The surface that this nanobody covers is an exposed strand edge and the helices on either side of it, on an ADF-H domain-containing protein from Strongyloidea. All structures and outcomes here are computed, not measured, and the predicted effects on binding may be mistaken.

Target sequence: DCSIDEVREELPQQQPRFLLISYTLHHSDGRTSYPMCLVFYSPDGCSPELQMMYAGSRNNLVKECELTKNFEIRDAEELTKEYLDSKLS

Starting nanobody: QVKLQESGGGLVQPGESLTLSCAVSVRSFIVKTMGWYRQAPGKQREMVASIDSYGYPRYLDSVKGRFTVSRDNTKNTVKLQMNSLKPEDTAIYYCNARAGPGHILIIYWGQGTQVTVSS

Predicted structure:
């Protein structure tokens, strides 16, 4: 699936982003589910003003979308299928 | 490069109207949802209006009937028509867009435009 790779390449080095990801889980009983998670991308080079603006909206997004899982990454290279598999299993 | 450029804010009297506009430049992905959030001093940011790619709008209850969101898919712009403005509508209004491939949405924010309704 190229979608994760496309997003990773679009992540800016000095600006934060929120990602809403609907992940496909294949259960052993044959069911497929699509849990939703929030990933907060917060690279080290962000201005304090941008960090404050994004941090202030994180809780609102979690409540708005009724998310039970949310994660933070600081490096675009952390955004991989392996990472998401490990966090959502 | 992604750019969200807001315009149309200002100072108005109660009962007057303003139109906010935001040009959304997202080259890599189709923009699926566009909308407006606002944040007053000392309060948390709240969704005011959003509009999906099918043109279906959603509104904060307190603005229903007064505010109308619309989008132009050719220009990739979103507008918020704000009628019957009240002092409680005073806030910084932020353009918001959601775009991304497959089942991933990246959330983008503008820098904000001030709307002040004097009492």
């Amino acid at each position: 699936d190229c979608s994760i790779d496309e997003v990773r390449e679009e992540l800016p080095q000095q600006q934060p982003r929120f990602l809403l990801i609907s992940y496909t889980l294949h259960h052993s009983d044959g069911r497929t589910s699509y849990p939703m998670c929030l990933v907060f991308y917060s690279p080290d080079g962000c201005s304090p003003e941008l960090q404050m603006m994004y941090a202030g909206s994180r809780n609102n997004l979690v409540k708005e979308c009724e998310l039970t899982k949310n994660f933070e990454i600081r490096d675009a290279e952390e955004l991989t299928k392996e990472y998401l598999d490990s966090k959502l299993s | 490069q992604v750019k969200l450029q807001e315009s149309g804010g200002g100072l108005v009297q109660p009962g007057e109207s303003l139109t906010l506009s935001c040009a959304v430049s997202v080259r890599s992905f189709i923009v699926k949802t566009m909308g407006w959030y606002r944040q007053a001093p000392g309060k948390q940011r709240e969704m005011v209006a959003s509009i999906d790619s099918y043109g279906y709008p959603r509104y904060l209850d307190s603005v229903k009937g007064r505010f109308t969101v619309s989008r132009d898919n050719t220009k990739n712009t979103v507008k918020l028509q704000m009628n019957s403005l009240k002092p409680e509508d005073t806030a910084i209004y932020y353009c918001n867009a959601r775009a991304g491939p497959g089942h991933i949405l990246i959330i983008y924010w503008g820098q904000g435009t001030q709307v002040t309704v004097s009492s």

Residues are numbered sequentially along each chain, not by an antibody scheme. The binder's CDR3 pairs with the target's strand at Phe18, Leu20 and Ser22, while CDR1 meets the helix bearing Glu6 and Glu10. Each mutant is made from, and compared with, the best design so far, called the working design.

The first mutation, I107T, replaces a CDR3 isoleucine that pairs its backbone with the target's Phe18 and packs against Phe18, Leu20 and Leu61. The mutant ranks far worse. No reliable pose emerges, probably because the smaller, polar threonine suits this hydrophobic patch poorly.

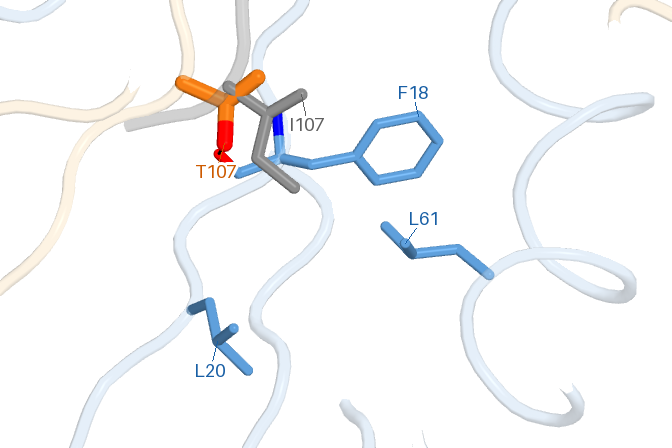
I107T beside the target's Phe18, Leu20 and Leu61, with the old side chain gray, the new one orange and target residues blue. Throughout, dashed lines are the polar contacts of just the one model drawn; a bond that most other predictions lack is treated as absent in the text.

I104V, I106Y and I107V alter that isoleucine and two others: Ile104 touches the target's Ser3, Ile4, Val7 and Ile21, and Ile106 touches Val7, Arg17 and Leu19. Predicted binding is far worse. The model cannot place the binder confidently; shortening two side chains and enlarging a third may spoil the fit.

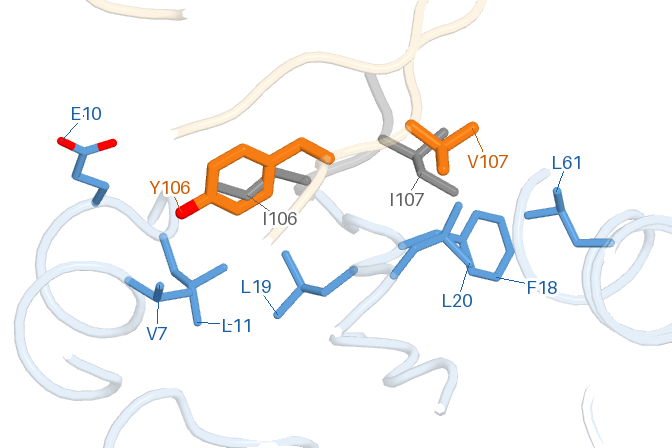
I107V and I106Y near the target's Val7, Phe18, Leu19 and Leu61.

H103R, I104R and I106L change two of the same isoleucines, plus a histidine that pairs with the target's Ser22. By the score, this mutant is far inferior. Its pose is uncertain, and a charge in Ile104's largely nonpolar site is one plausible cause.

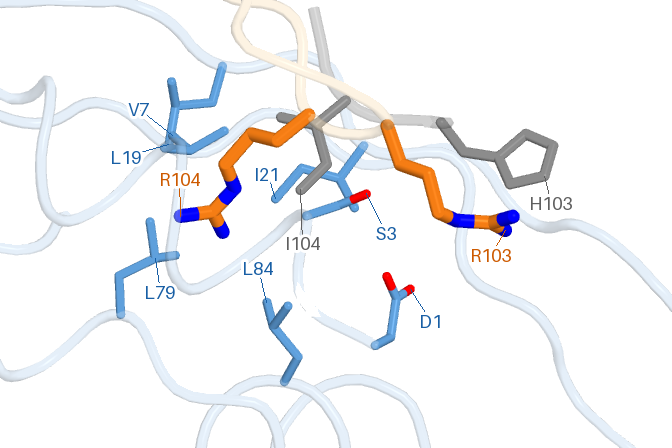
H103R and I104R, laid onto the earlier design's pose, near the target's Ser3, Val7 and Ile21.

H103F, I106D and Y108D replace His103, Ile106 and a tyrosine resting on the target's Arg17. The mutant ranks far worse, with no dependable pose. Although aspartate might attract Arg17, burying it against Val7 and Leu19 would probably be costly.

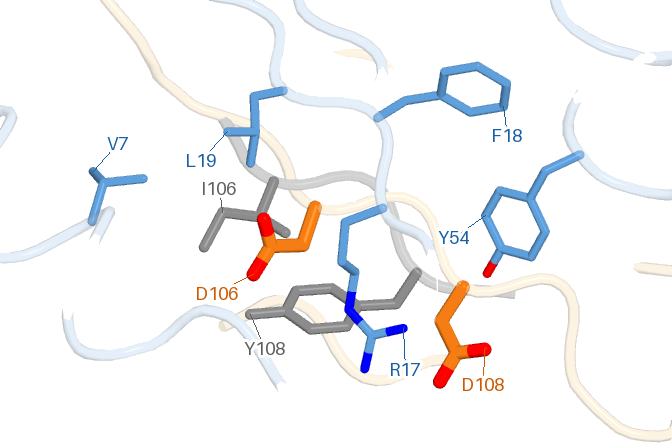
I106D and Y108D near the target's Val7, Arg17 and Leu19.

S28G, F29Y and L105I come next. In CDR1, Ser28 hydrogen-bonds to the target's Glu10 and Phe29 lies against Glu6 and Glu10; in CDR3, Leu105 pairs with Leu20. The mutant ranks better and becomes the working design. Gly28 makes no lasting contact, Tyr29 hydrogen-bonds to Glu10, and Ile105 keeps the pairing. The binder's Arg27 also gains a salt bridge to Glu10. Better polar contacts to this glutamate may explain the gain, though no mutation is isolated.

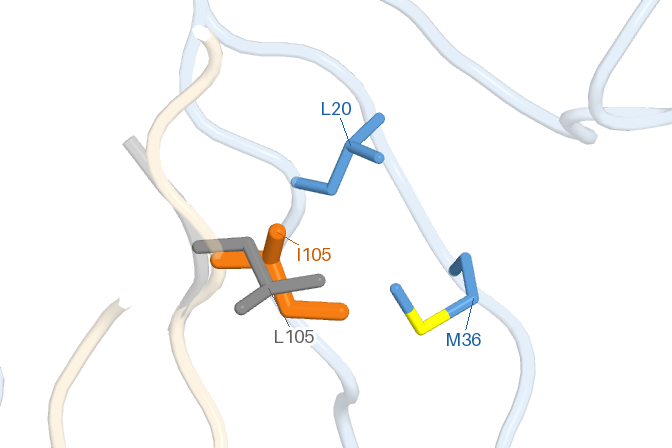
L105I near the target's Leu20 and Met36.

H103R alone replaces a histidine that now hydrogen-bonds to the target's Asp1 and touches Ile4 and Ser22. The ranking is essentially unchanged, so the working design stays. Arginine keeps the backbone pairing, adds a hydrogen bond to Ser22 and reaches Tyr34. Losing the Asp1 bond and Arg27's salt bridge may offset these gains.

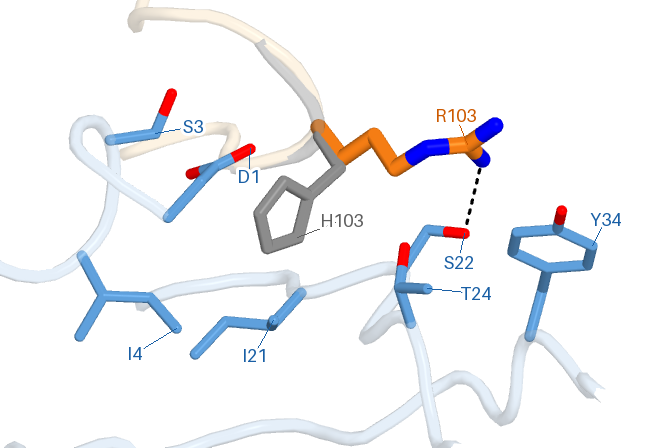
H103R among the target's Asp1, Ile4, Ser22 and Tyr34.

G28S, H103R and I105L combine that substitution with two reversions, at the contact-free Gly28 and at Ile105, paired with the target's Leu20. This mutant is superior by the score, and all three mutations are carried forward. Ser28 grazes Glu6, Arg103 lies against Ser22 and Tyr34, and Leu105 stays paired. The binder's Arg98 and Ile106 gain packing on Leu20 and Arg17, respectively. Since H103R alone was neutral, one or both reversions seem to matter, perhaps together with the arginine.

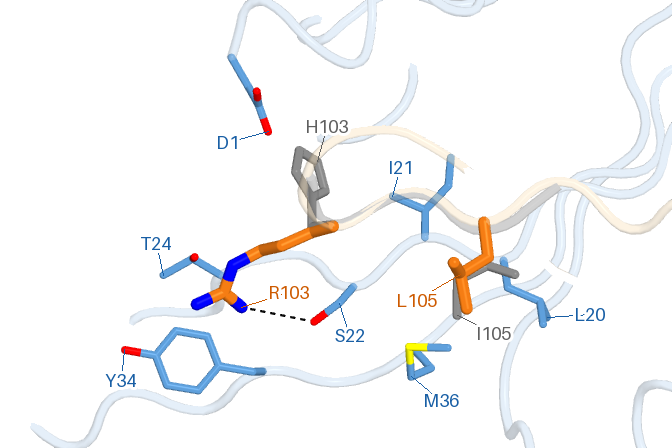
H103R and I105L near the target's Leu20, Ser22 and Tyr34.

L105Y puts a ring on the residue paired with the target's Leu20. The mutant is predicted to bind worse. The pairing survives, but the binder's Arg98 loses its salt bridge to Glu64 and Tyr108 leaves Arg17, suggesting that the added bulk disturbs the loop.

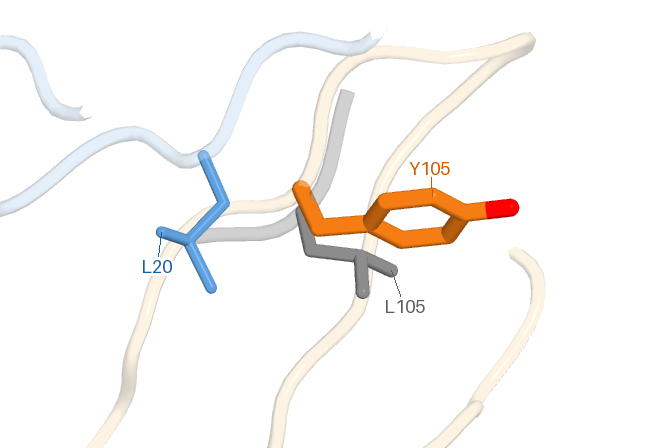
L105Y beside the target's Leu20.

G102L, I104V and I106L change a glycine that brushes the target's Ser3 and the two isoleucines lying against Val7. The result ranks worse. Leu102 gains a backbone hydrogen bond to Ser3, but Val104 loses Ser3 and Ile4, and Leu106 loses Leu19. Both length and branching may matter in this groove.

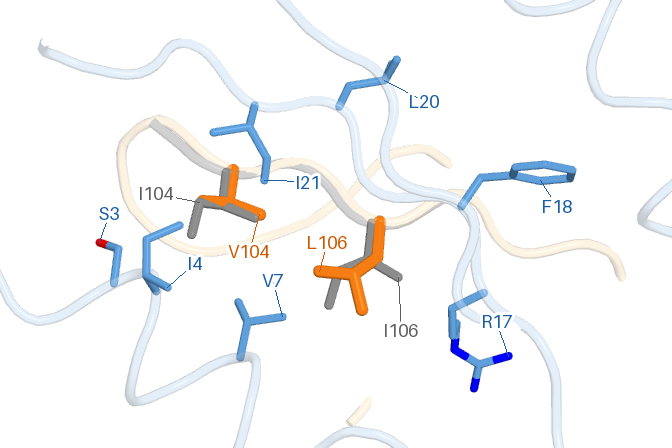
I104V and I106L near the target's Ser3, Ile4, Val7 and Arg17.

Y29D, G102N and L105M replace the tyrosine bonded to the target's Glu10, the glycine near Ser3 and the leucine paired with Leu20. This combination is inferior by the score. Met105 packs on Leu20 and Asn102 only skims Ser3, while Asp29 has no stable contact and the binder's Ile106 loses Val7. The acidic helix may repel the aspartate.

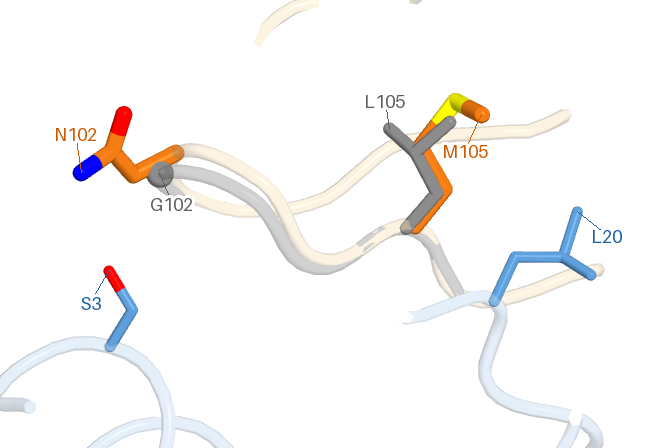
L105M and G102N near the target's Leu20 and Ser3.

L105P also changes the backbone partner of the target's Leu20. Predicted binding is far worse, and no credible pose is found. Proline lacks an amide hydrogen and constrains the backbone, so it probably breaks the strand pairing.

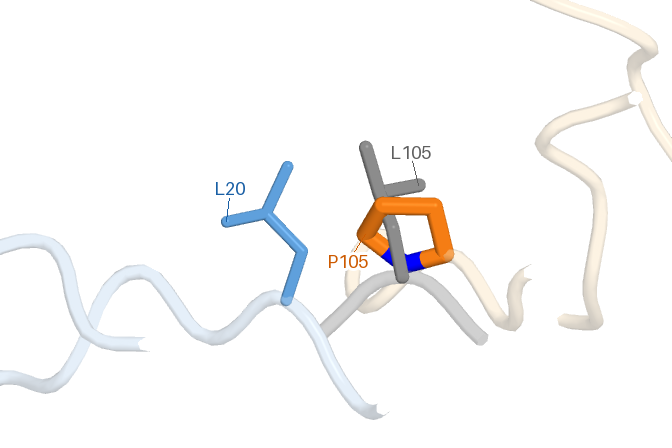
L105P beside the target's Leu20.

Y108S shrinks the side chain resting on the target's Arg17. The mutant ranks better and takes over as the working design. Serine still touches Arg17 and now hydrogen-bonds to it. The binder's Val2 also forms a backbone hydrogen bond to Arg17, and its Gln1 meets Pro12, although hydrogen bonds from Tyr37 to Glu64 and Gln44 to Asn60 disappear. Removing the ring may let the binder's N-terminus approach.

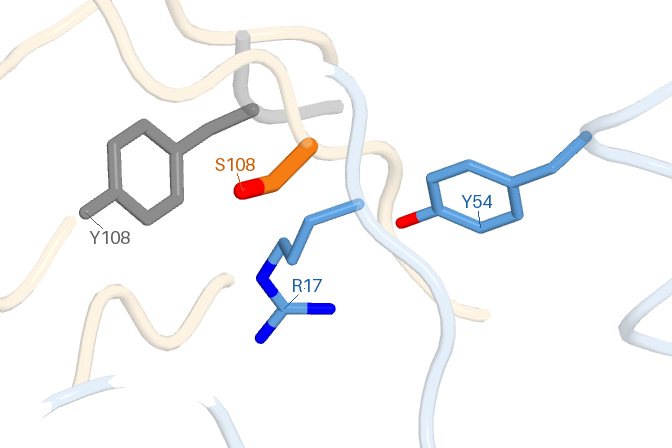
Y108S near the target's Arg17 and Tyr54.

S108R replaces this serine, hydrogen-bonded to the target's Arg17. By the score, the mutant is inferior. Arg108 brings a like charge close to Arg17, and the Gln1 and Val2 contacts vanish. Repulsion and renewed bulk are both likely contributors.

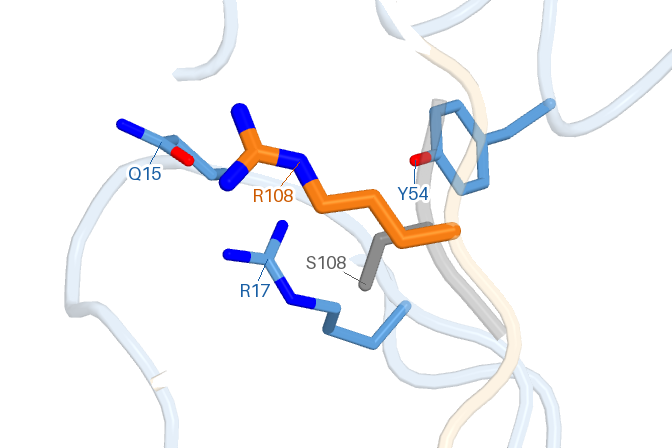
S108R near the target's Gln15, Arg17 and Tyr54.

Y29K, G102S and L105Y alter the contacts with the target's Glu10, Ser3 and Leu20, respectively. The mutant is predicted to bind far worse. Lys29 trades Glu10 for a salt bridge to Glu6, which the binder's Pro101 no longer touches. Ser102 makes no persistent contact, and Tyr105 keeps only the backbone pairing. L105Y was already unfavorable alone, and the other mutations may compound it.

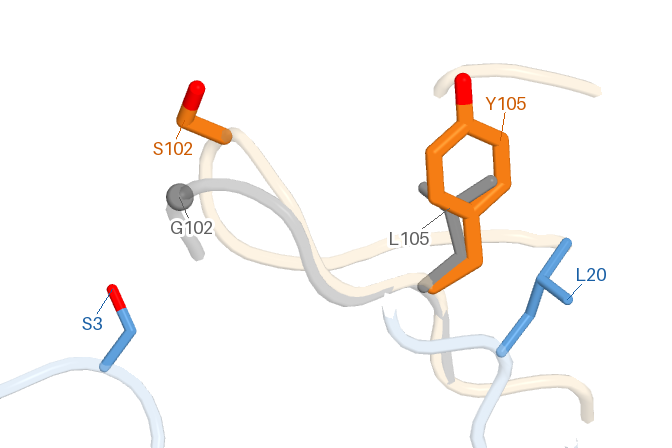
L105Y and G102S near the target's Leu20 and Ser3.

L105F replaces a leucine that, in this working design, both pairs with and packs on the target's Leu20. It ranks worse. Phenylalanine keeps the pairing but loses the packing, suggesting that tyrosine's difficulty here also lies in its ring.

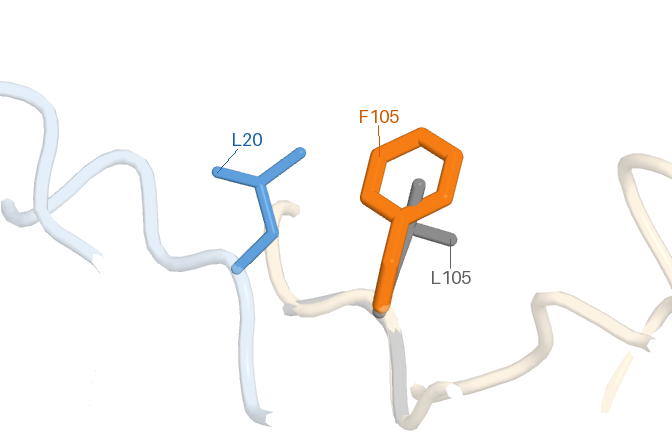
L105F beside the target's Leu20.

Y29S, I104V and L105A shorten side chains that meet the target's Glu10, the Val7 groove and Leu20, respectively. Predicted binding is worse. Ser29 has no steady partner, Val104 again loses Ser3 and Ile4, and Ala105 retains only its backbone pairing. Each loss could contribute.

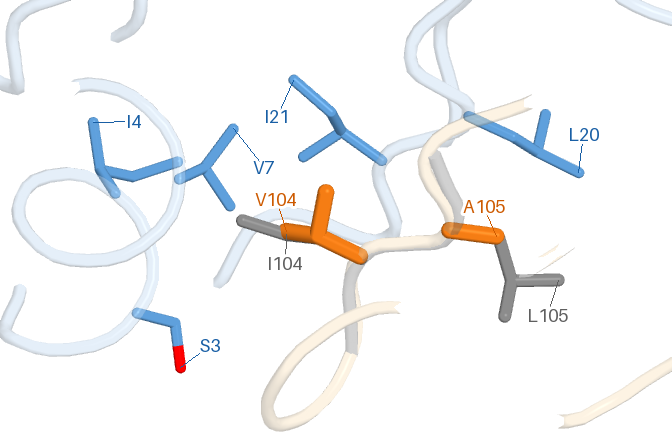
I104V and L105A near the target's Ser3, Ile4, Val7 and Leu20.

The best design overall is the Y108S mutant, which differs from the start by F29Y, H103R and Y108S. It ranks far better than the starting nanobody, and its interface is modelled with confidence.

Final design: QVKLQESGGGLVQPGESLTLSCAVSVRSYIVKTMGWYRQAPGKQREMVASIDSYGYPRYLDSVKGRFTVSRDNTKNTVKLQMNSLKPEDTAIYYCNARAGPGRILIISWGQGTQVTVSS

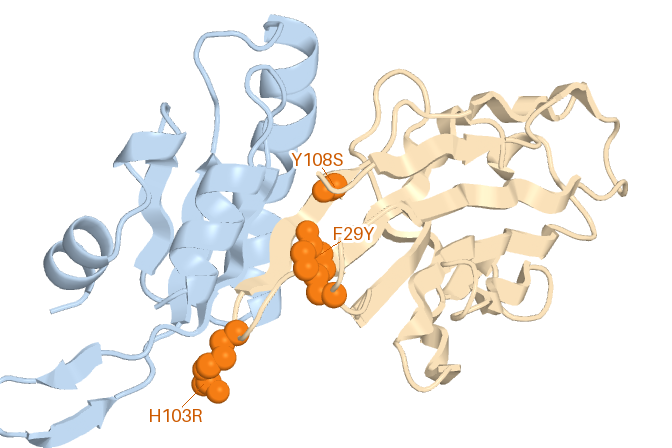
The final complex, with the target pale blue, the binder pale orange and the side chains that differ from the start as orange spheres.

For this target, the predictions favor a CDR3 strand whose positions 103, 105 and 107 pair with the target's Ser22, Leu20 and Phe18. Isoleucines at 104 and 106 fill the groove around Val7, Leu19 and Ile21, and a third at 107 covers Phe18 and Leu61. Position 105 suits a medium aliphatic side chain such as leucine, and 108 a small hydrogen-bonding one facing Arg17. Tyrosine at 29 engages Glu10, while arginine at 103 reaches Tyr34 but brings no gain alone. The binder's Pro101 on Val7, Arg98 on Glu64 and Trp109 on Tyr54 complete the main contacts, though none is varied here.

The predictions disfavor proline or aromatic rings at 105, threonine at 107 and arginine at 108. On the weaker evidence of combined mutations, they also discourage shortening Ile104, placing charges at 104 or 106, and replacing Tyr29 or Gly102.